# Designing a minibinder for a bacterial CoA-binding protein

Target, a bacterial CoA-binding protein: MKTSTLIIGASAKPDRYANKAQRALSEGGRSVIPYNPRGGEIDGLQVVTDLADIEQVIDTITLYVRPSILEPLVPDLIALKPRRVIFNPGTEDAASELAFSAVGVEVVRGCTLVMLGTGQYG

Starting binder, the initial baseline: NNLMTEEEIYELLKGMSKEEIKAYGKKLFKDFVKANKGDKRKVELMTDGFDMFMAMFNGEYKFDADEGDEPVKLDDEDLLAIAITFVNQVQLAQ

A model of the two together, with the target as the first chain:
């Protein structure tokens, strides 16, 4: 069963964990939507610069940005009605976590790469 | 039946120095690799996760921020939470 994953803080740099996560998700046959205000193309996928342009159903959002960058995006991310948001290590933000859980979004603290490697991603 | 709760992991790790936590994480990673030798993709993904864990404890972890390569500032409570998450994720993969 395909799931769509939105990557907040996508990166074209191969050594960054967001880029490794994008490649691992794509290799697993999942739809991936990279988001970064810088735009461009990463590994053949067009980068979204405006969350309002997303028309696909988003199952999972995975976060690779610091809290100060995340916090202004939270209303737009909630509007996408994801099932789940993953806070990768170092991205945790109590206020944003509460905002997601208050509207019924599953909040996960975990490394996306480890979840993929251990069968915990789904 | 052998899984620790997050509270049990916290109690275990709270008594360790940063260097002891890094060594424990390394042991868990080595045991995982040994148990999963036949699954190269699984080992590669866990290796990426372990490298992230170590980078955070070494003060070397970086986001792809607008301005480049400054490491993320993590205090002791952040590092402990990160370690609890890593230990729990590895144990669930057993």
């Amino acid at each position: 069963m395909k799931t769509s994953t939105l990557i907040i803080g996508a990166s074209a740099k191969p050594d960054r964990y967001a880029n490794k996560a994008q490649r691992a998700l794509s290799e697993g046959g999942r739809s991936v939507i990279p988001y970064n205000p810088r735009g461009g193309e990463i590994d053949g996928l067009q980068v979204v610069t405006d969350l309002a342009d997303i028309e696909q159903v988003i199952d999972t959002i995975t976060l690779y940005v610091r809290p100060s960058i995340l916090e202004p995006l939270v209303p737009d991310l909630i509007a996408l009605k994801p099932r789940r948001v993953i806070f990768n290590p170092g991205t945790e933000d109590a206020a944003s976590e509460l905002a997601f859980s208050a509207v019924g979004v599953e909040v996960v603290r975990g490394c996306t790469l480890v979840m993929l490697g251990t069968g915990q991603y789904g | 039946n052998n899984l620790m709760t997050e509270e049990e992991i916290y109690e275990l790790l709270k008594g360790m120095s940063k260097e002891e936590i890094k060594a424990y994480g390394k042991k868990l990673f080595k045991d995982f690799v040994k148990a999963n030798k036949g699954d190269k993709r699984k080992v590669e993904l866990m290796t990426d996760g372990f490298d992230m864990f170590m980078a955070m404890f070494n003060g070397e972890y970086k986001f792809d921020a607008d301005e480049g390569d400054e490491p993320v500032k993590l205090d002791d409570e952040d590092l402990l939470a990160i370690a609890i998450t890593f230990v729990n994720q590895v144990q669930l993969a057993q």

All structures and binding effects described here are predicted by computation; none has been measured in a laboratory.

## The binder's loop and helix 4

Q: What happens when the binder's loop residue Asp64 changes to His?

A: The modelled interaction stays about the same, so Asp stays. Asp hydrogen-bonds to target Ser11, whereas His bonds to the backbone of target Tyr17 and touches Ala18 and Tyr64. One polar attachment seems to replace another.

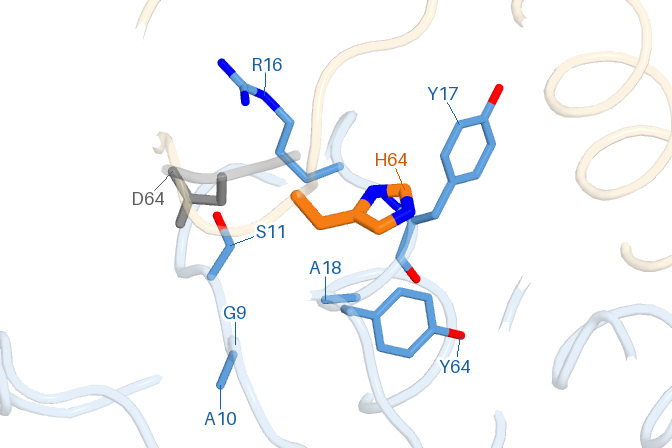
Asp64 to His near target Ser11 and Tyr17, with the old side chain gray, the new one orange and target residues blue. The close-ups each come from a single predicted structure, whose polar contacts are dashed; the text counts only contacts that most of the models share.

Q: What does Ala93 to Ile do in helix 4?

A: Predicted strength is essentially unchanged, and Ala remains. Both side chains rest on target Thr118. Neither the extra bulk nor a new salt bridge between binder Asp66 and target Arg66 brings a clear benefit.

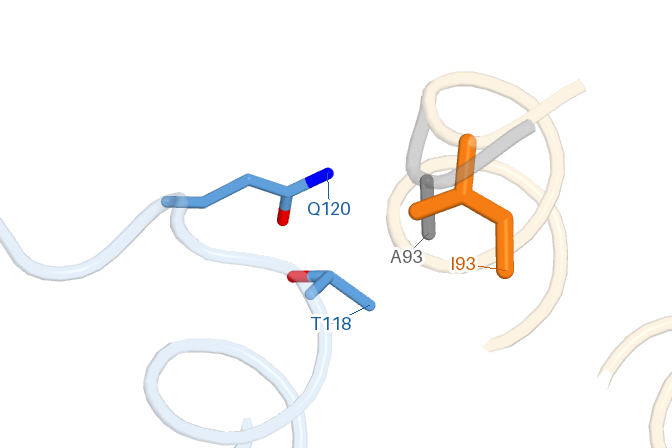
Ala93 to Ile beside target Thr118 and Gln120.

Q: How does Ile82 to Val, in the same helix, fare?

A: The modelled interaction gets much stronger, and this variant becomes the baseline. Val, one carbon smaller, keeps the contact with target Pro89. Binder Lys42, Met56 and Thr85 now reach target Thr118, Gly90 and Gly110, respectively, suggesting that a compact side chain lets the surrounding surfaces settle together.

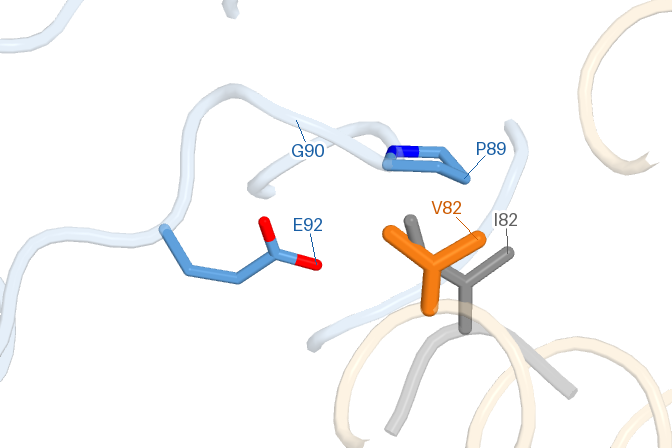
Ile82 to Val with target Pro89, Gly90 and Glu92.

## Loop positions 63 and 64

Q: What follows from changing Phe63 to Gln?

A: The modelled interaction weakens, so Phe stays. Its ring lies against target Tyr64, Val65, Arg66, Gly90 and Thr91. Gln reaches just Val65 and Arg66, and a backbone hydrogen bond to target Arg16 disappears. A flexible amide probably covers this patch less well.

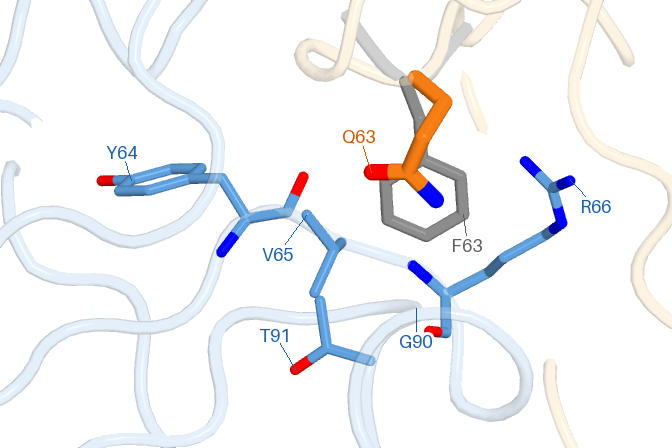
Phe63 to Gln among target Tyr64, Val65, Arg66, Gly90 and Thr91.

Q: And Phe63 to Tyr?

A: The prediction is about level with the baseline, which keeps Phe. Tyr preserves the contacts with target Arg16, Val65, Arg66 and Gly90. It also hydrogen-bonds to the Gly90 backbone, perhaps offsetting its lost contact with target Tyr64 and Thr91.

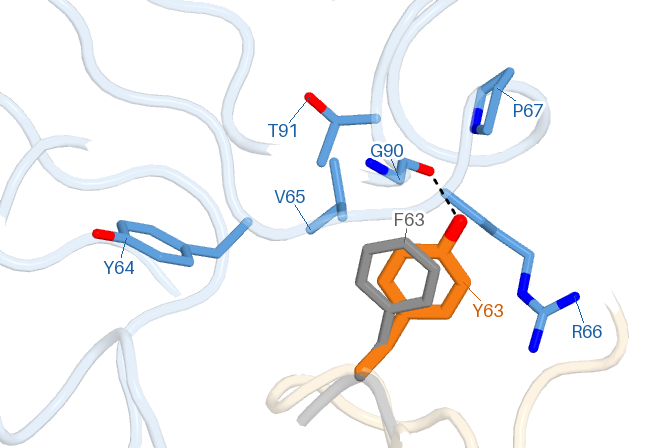
Phe63 to Tyr near target Val65, Arg66 and Gly90.

Q: What about Phe63 to Val?

A: This makes the modelled interaction much weaker and is set aside. Of the target patch under Phe, Val touches only Val65 and Gly90, and the bond to target Arg16 goes. Since polar Gln costs less, hydrophobicity alone appears insufficient here.

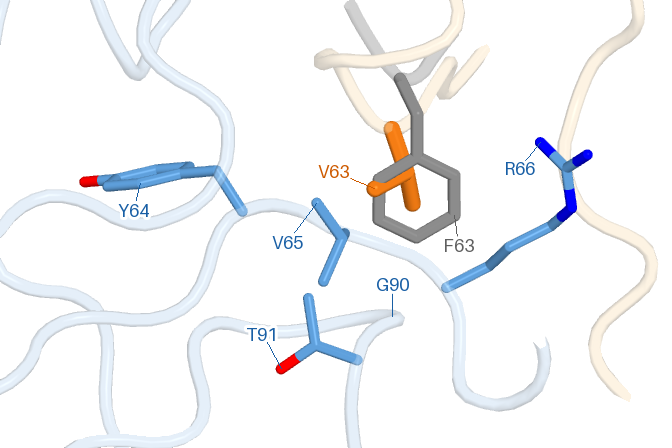
Phe63 to Val with target Tyr64, Val65 and Gly90.

Q: Next door, what is the effect of Asp64 to Leu?

A: Predicted binding drops sharply, and Asp is retained. In this baseline, Asp hydrogen-bonds to target Ser11 and forms a salt bridge with target Arg16. Leu's side chain can do neither and lies against target Val65. Given the His result, hydrogen bonding probably matters more than negative charge.

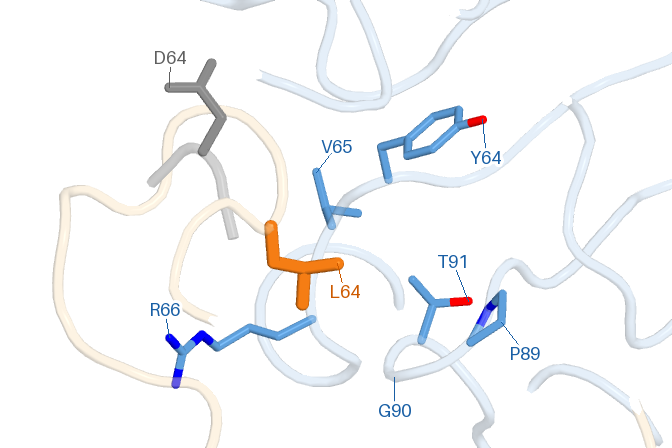
Asp64 to Leu, with the old binder laid onto the new pose, near target Tyr64, Val65 and Arg66.

## Helices 3 and 4 and the loop between them

Q: In helix 4, what does Gln89 to Met do?

A: The modelled interaction becomes far weaker, so Gln stays. Both residues fit against target Gly110, Cys111 and Val114, but Met lacks the amide that hydrogen-bonds to the Cys111 backbone. That loss is a likely cause, although binder Asp64 also loses its bond to target Ser11.

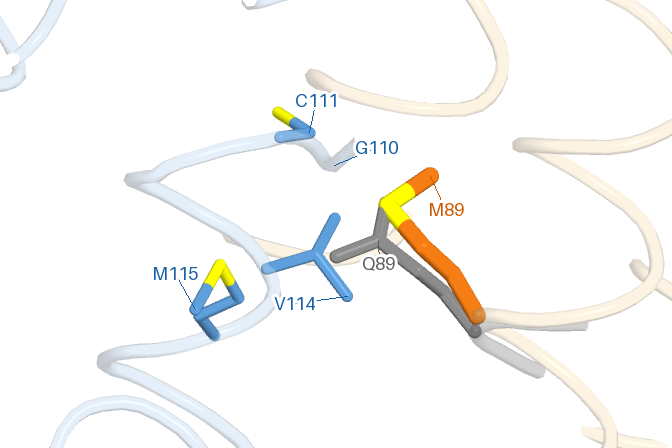
Gln89 to Met beside target Gly110, Cys111 and Val114.

Q: One turn along, how does Leu92 to Ser compare?

A: It weakens the modelled interaction and is not kept. Either residue only grazes target Gln120, so local contacts do not explain the result. Elsewhere, binder Lys42 loses touch with target Thr118.

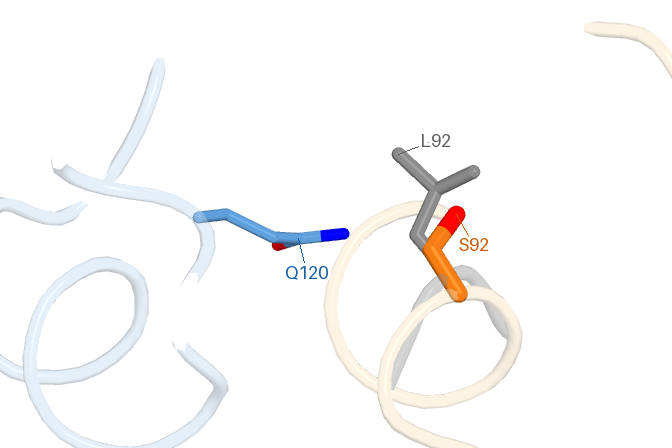
Leu92 to Ser near target Gln120.

Q: In helix 3, what comes of Met52 to Ala?

A: A much weaker modelled interaction results, and Met remains. Ala keeps the backbone hydrogen bond and packing with target Tyr17 but falls short of target Pro89. Met's long, nonpolar side chain appears useful for spanning those rings.

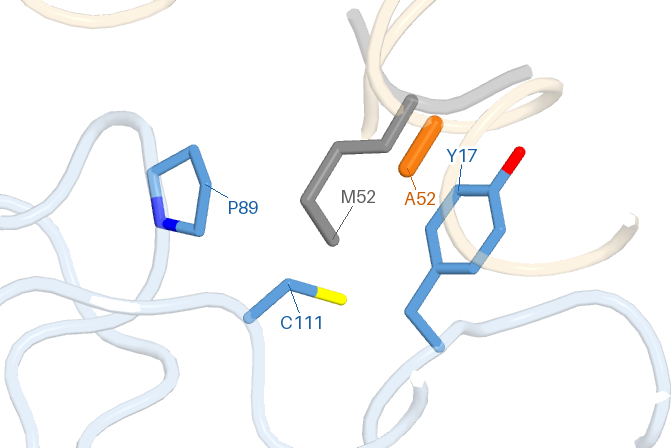
Met52 to Ala with target Tyr17, Pro89 and Cys111.

Q: Back in the loop, what does Ala65 to Met do?

A: Predicted strength hardly moves, so the baseline stands. Ala merely brushes target Arg38, while Met reaches target Gly9, Asn36, Pro37, Val65 and Ile69. The cost of ordering a flexible side chain may cancel the wider contact.

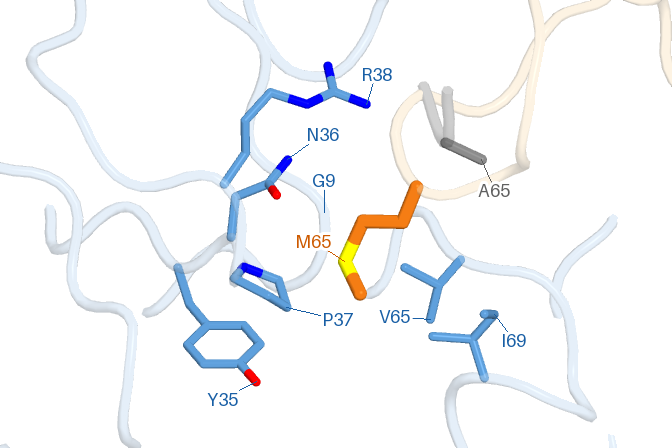
Ala65 to Met among target Gly9, Asn36, Pro37, Arg38 and Ile69.

Q: At the end of helix 4, what about Ala93 to Tyr?

A: The modelled interaction gets much weaker, and Ala stays. Tyr still meets target Thr118, but binder Lys42 and Leu45 lose contact with target Thr118 and Leu113, respectively, as other helix 3 contacts form. Ile is tolerated, so the larger ring may disturb the fit, though the contacts leave this uncertain.

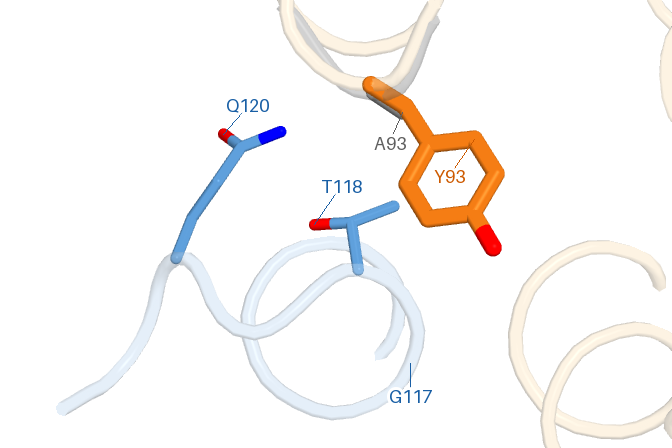
Ala93 to Tyr beside target Gly117, Thr118 and Gln120.

Q: How does Asp48 to Trp in helix 3 turn out?

A: Predicted binding is weaker, so Asp is retained. Trp lies against target Lys20 and Leu113 but cannot form Asp's salt bridge with Lys20. Complementary charge seems more valuable here than a large ring.

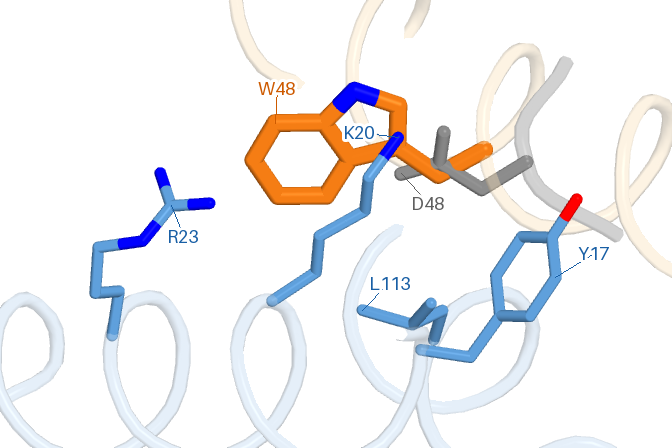
Asp48 to Trp near target Lys20 and Leu113.

Q: What happens with Val82 to Arg in helix 4?

A: The modelled interaction loses strength, and Val stays. Arg still touches target Pro89, adding a salt bridge to target Glu92 and hydrogen bonds to the target backbone at Phe87, Asn88 and Gly110. However, binder Met56 and Thr85 lose the glycine contacts that arrived with Val. Its bulk, and the cost of stripping water from its charge, may outweigh the new bonds.

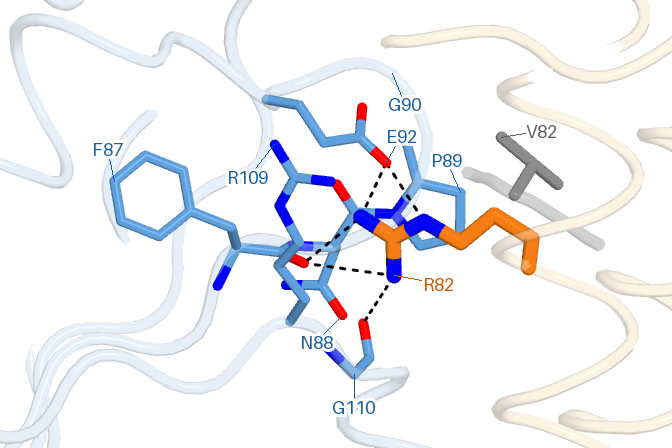
Val82 to Arg among target Phe87, Asn88, Pro89, Glu92 and Gly110.

## Helix 3 and the adjoining loop

Q: What does Met56 to Phe do in helix 3?

A: The modelled interaction gets stronger, and Phe56 joins Val82 in the baseline. Both Met and Phe cover target Pro89 and Gly90, so no new partner explains the gain. A less flexible hydrophobic side chain may sit there more snugly.

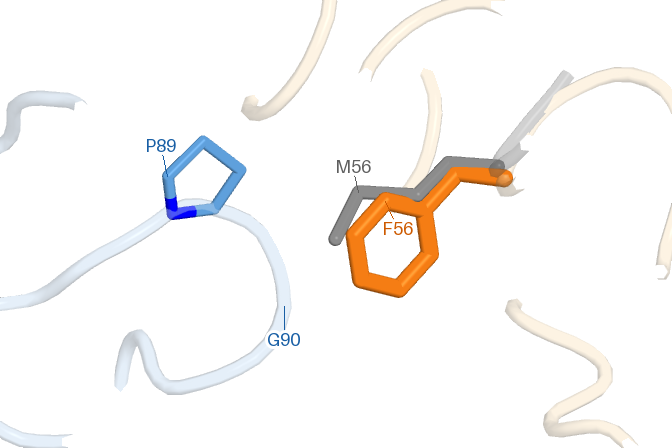
Met56 to Phe beside target Pro89 and Gly90.

Q: On this baseline, how does Phe63 to Leu in the loop fare?

A: Predicted binding weakens greatly, so Phe remains. Leu holds on to target Tyr64 and Arg66 but gives up Val65, Gly90 and Thr91. Together with the Gln, Tyr and Val variants, this suggests that the patch suits a broad aromatic ring.

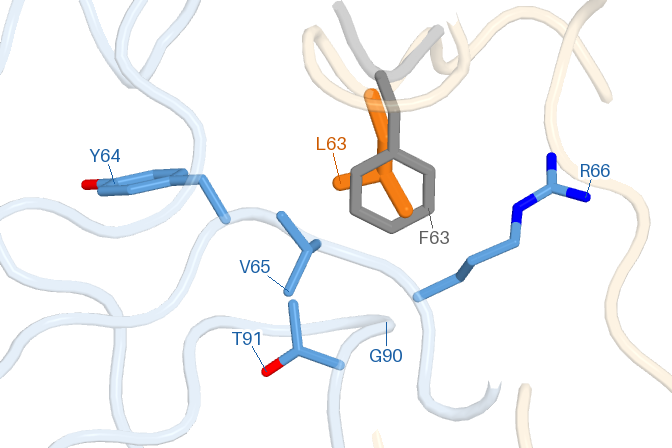
Phe63 to Leu among target Tyr64, Val65, Arg66, Gly90 and Thr91.

Q: What is the effect of Leu45 to Gly in helix 3?

A: It strengthens the modelled interaction, and Gly45 is carried forward. Leu presses against target Leu113, Leu116 and Gly117, whereas Gly scarcely meets the surface. Binder Lys42 gains a backbone-to-backbone hydrogen bond with target Gly117, so removing the side chain may let the helix approach more closely. Farther away, binder Lys62 meets target Arg16 and binder Asp69 pairs with target Arg66, while binder Arg41 loses its salt bridge to target Glu27.

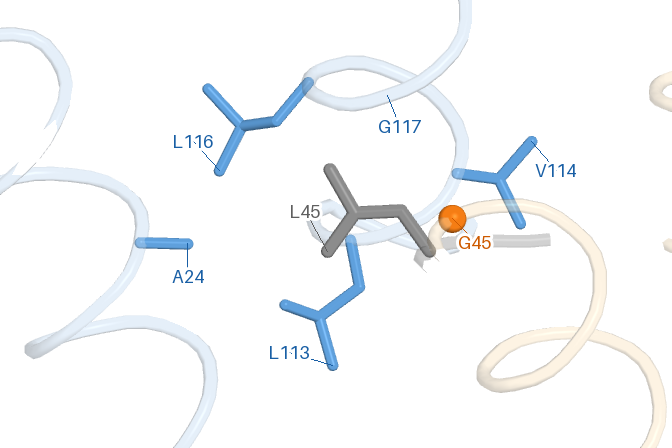
Leu45 to Gly near target Leu113, Val114, Leu116 and Gly117.

Q: And Phe57 to Met, in the same helix?

A: The modelled interaction holds steady, and Phe stays. Neither residue makes lasting contact with the target, which may explain the tolerance. The salt bridge from binder Asp69 to target Arg66 disappears without evident cost.

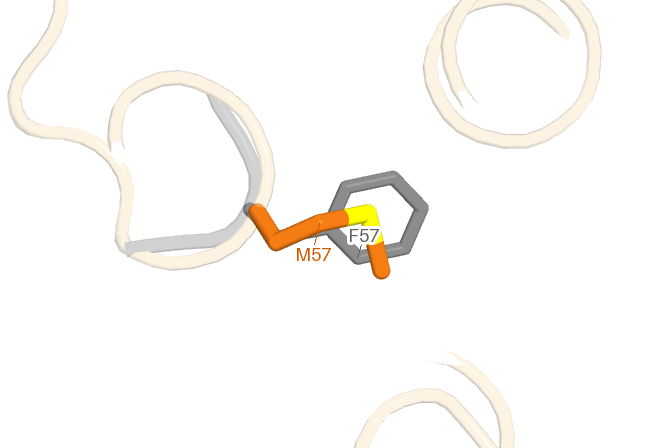
Phe57 to Met, with no target residue close enough to be drawn.

Q: What does the neighboring change, Phe56 to Leu, do?

A: Predicted strength is about the same, so the baseline keeps Phe. Leu also covers target Pro89 and Gly90, although binder Asp64 and Asp69 lose their links to target Asn36 and Arg66, respectively. Position 56 apparently does not require an aromatic ring.

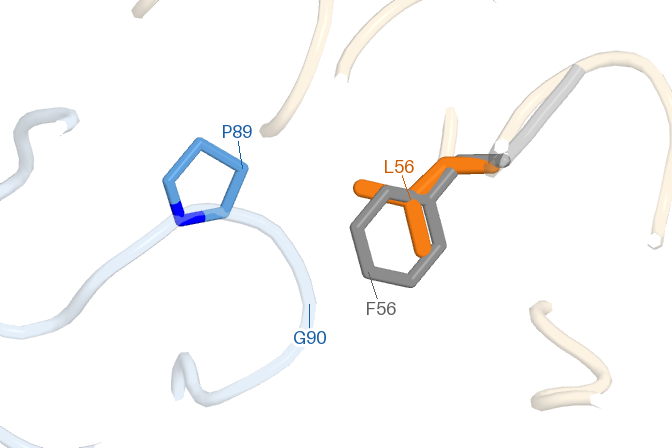
Phe56 to Leu beside target Pro89 and Gly90.

## The whole interface

The best design combines Ile82 to Val, Met56 to Phe and Leu45 to Gly. Its interface is predicted with confidence, and its modelled interaction is much stronger than the starting binder's.

Final binder: NNLMTEEEIYELLKGMSKEEIKAYGKKLFKDFVKANKGDKRKVEGMTDGFDMFMAFFNGEYKFDADEGDEPVKLDDEDLLAVAITFVNQVQLAQ

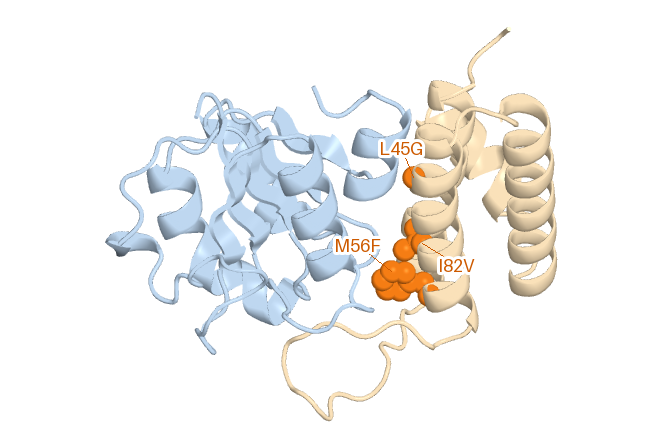
The final complex, with the target pale blue, the binder pale orange and side chains that differ from the start shown as orange spheres.

The predictions favor well-sized hydrophobic side chains around target Pro89 and Gly90: a compact Val at binder position 82, Phe or Leu at 56, and the reach of Met at 52. Binder position 63 does best with an aromatic ring, either Phe or Tyr. At 45, facing target Gly117, Gly is preferred to Leu.

They also favor specific polar partners: binder Gln89 for the backbone of target Cys111, binder Asp48 for target Lys20, and a hydrogen-bonding residue such as Asp or His at binder position 64. Leu is preferred to Ser at 92, for unclear reasons.

For predicted strength, avoid trading those polar groups for hydrophobic ones, removing the ring at 63, shortening Met52 to Ala, or placing Arg at 82 or Tyr at 93. In these models, touching more of the target does not by itself help; side chains appear to do best when they match the local chemistry and leave their neighbors room to fit.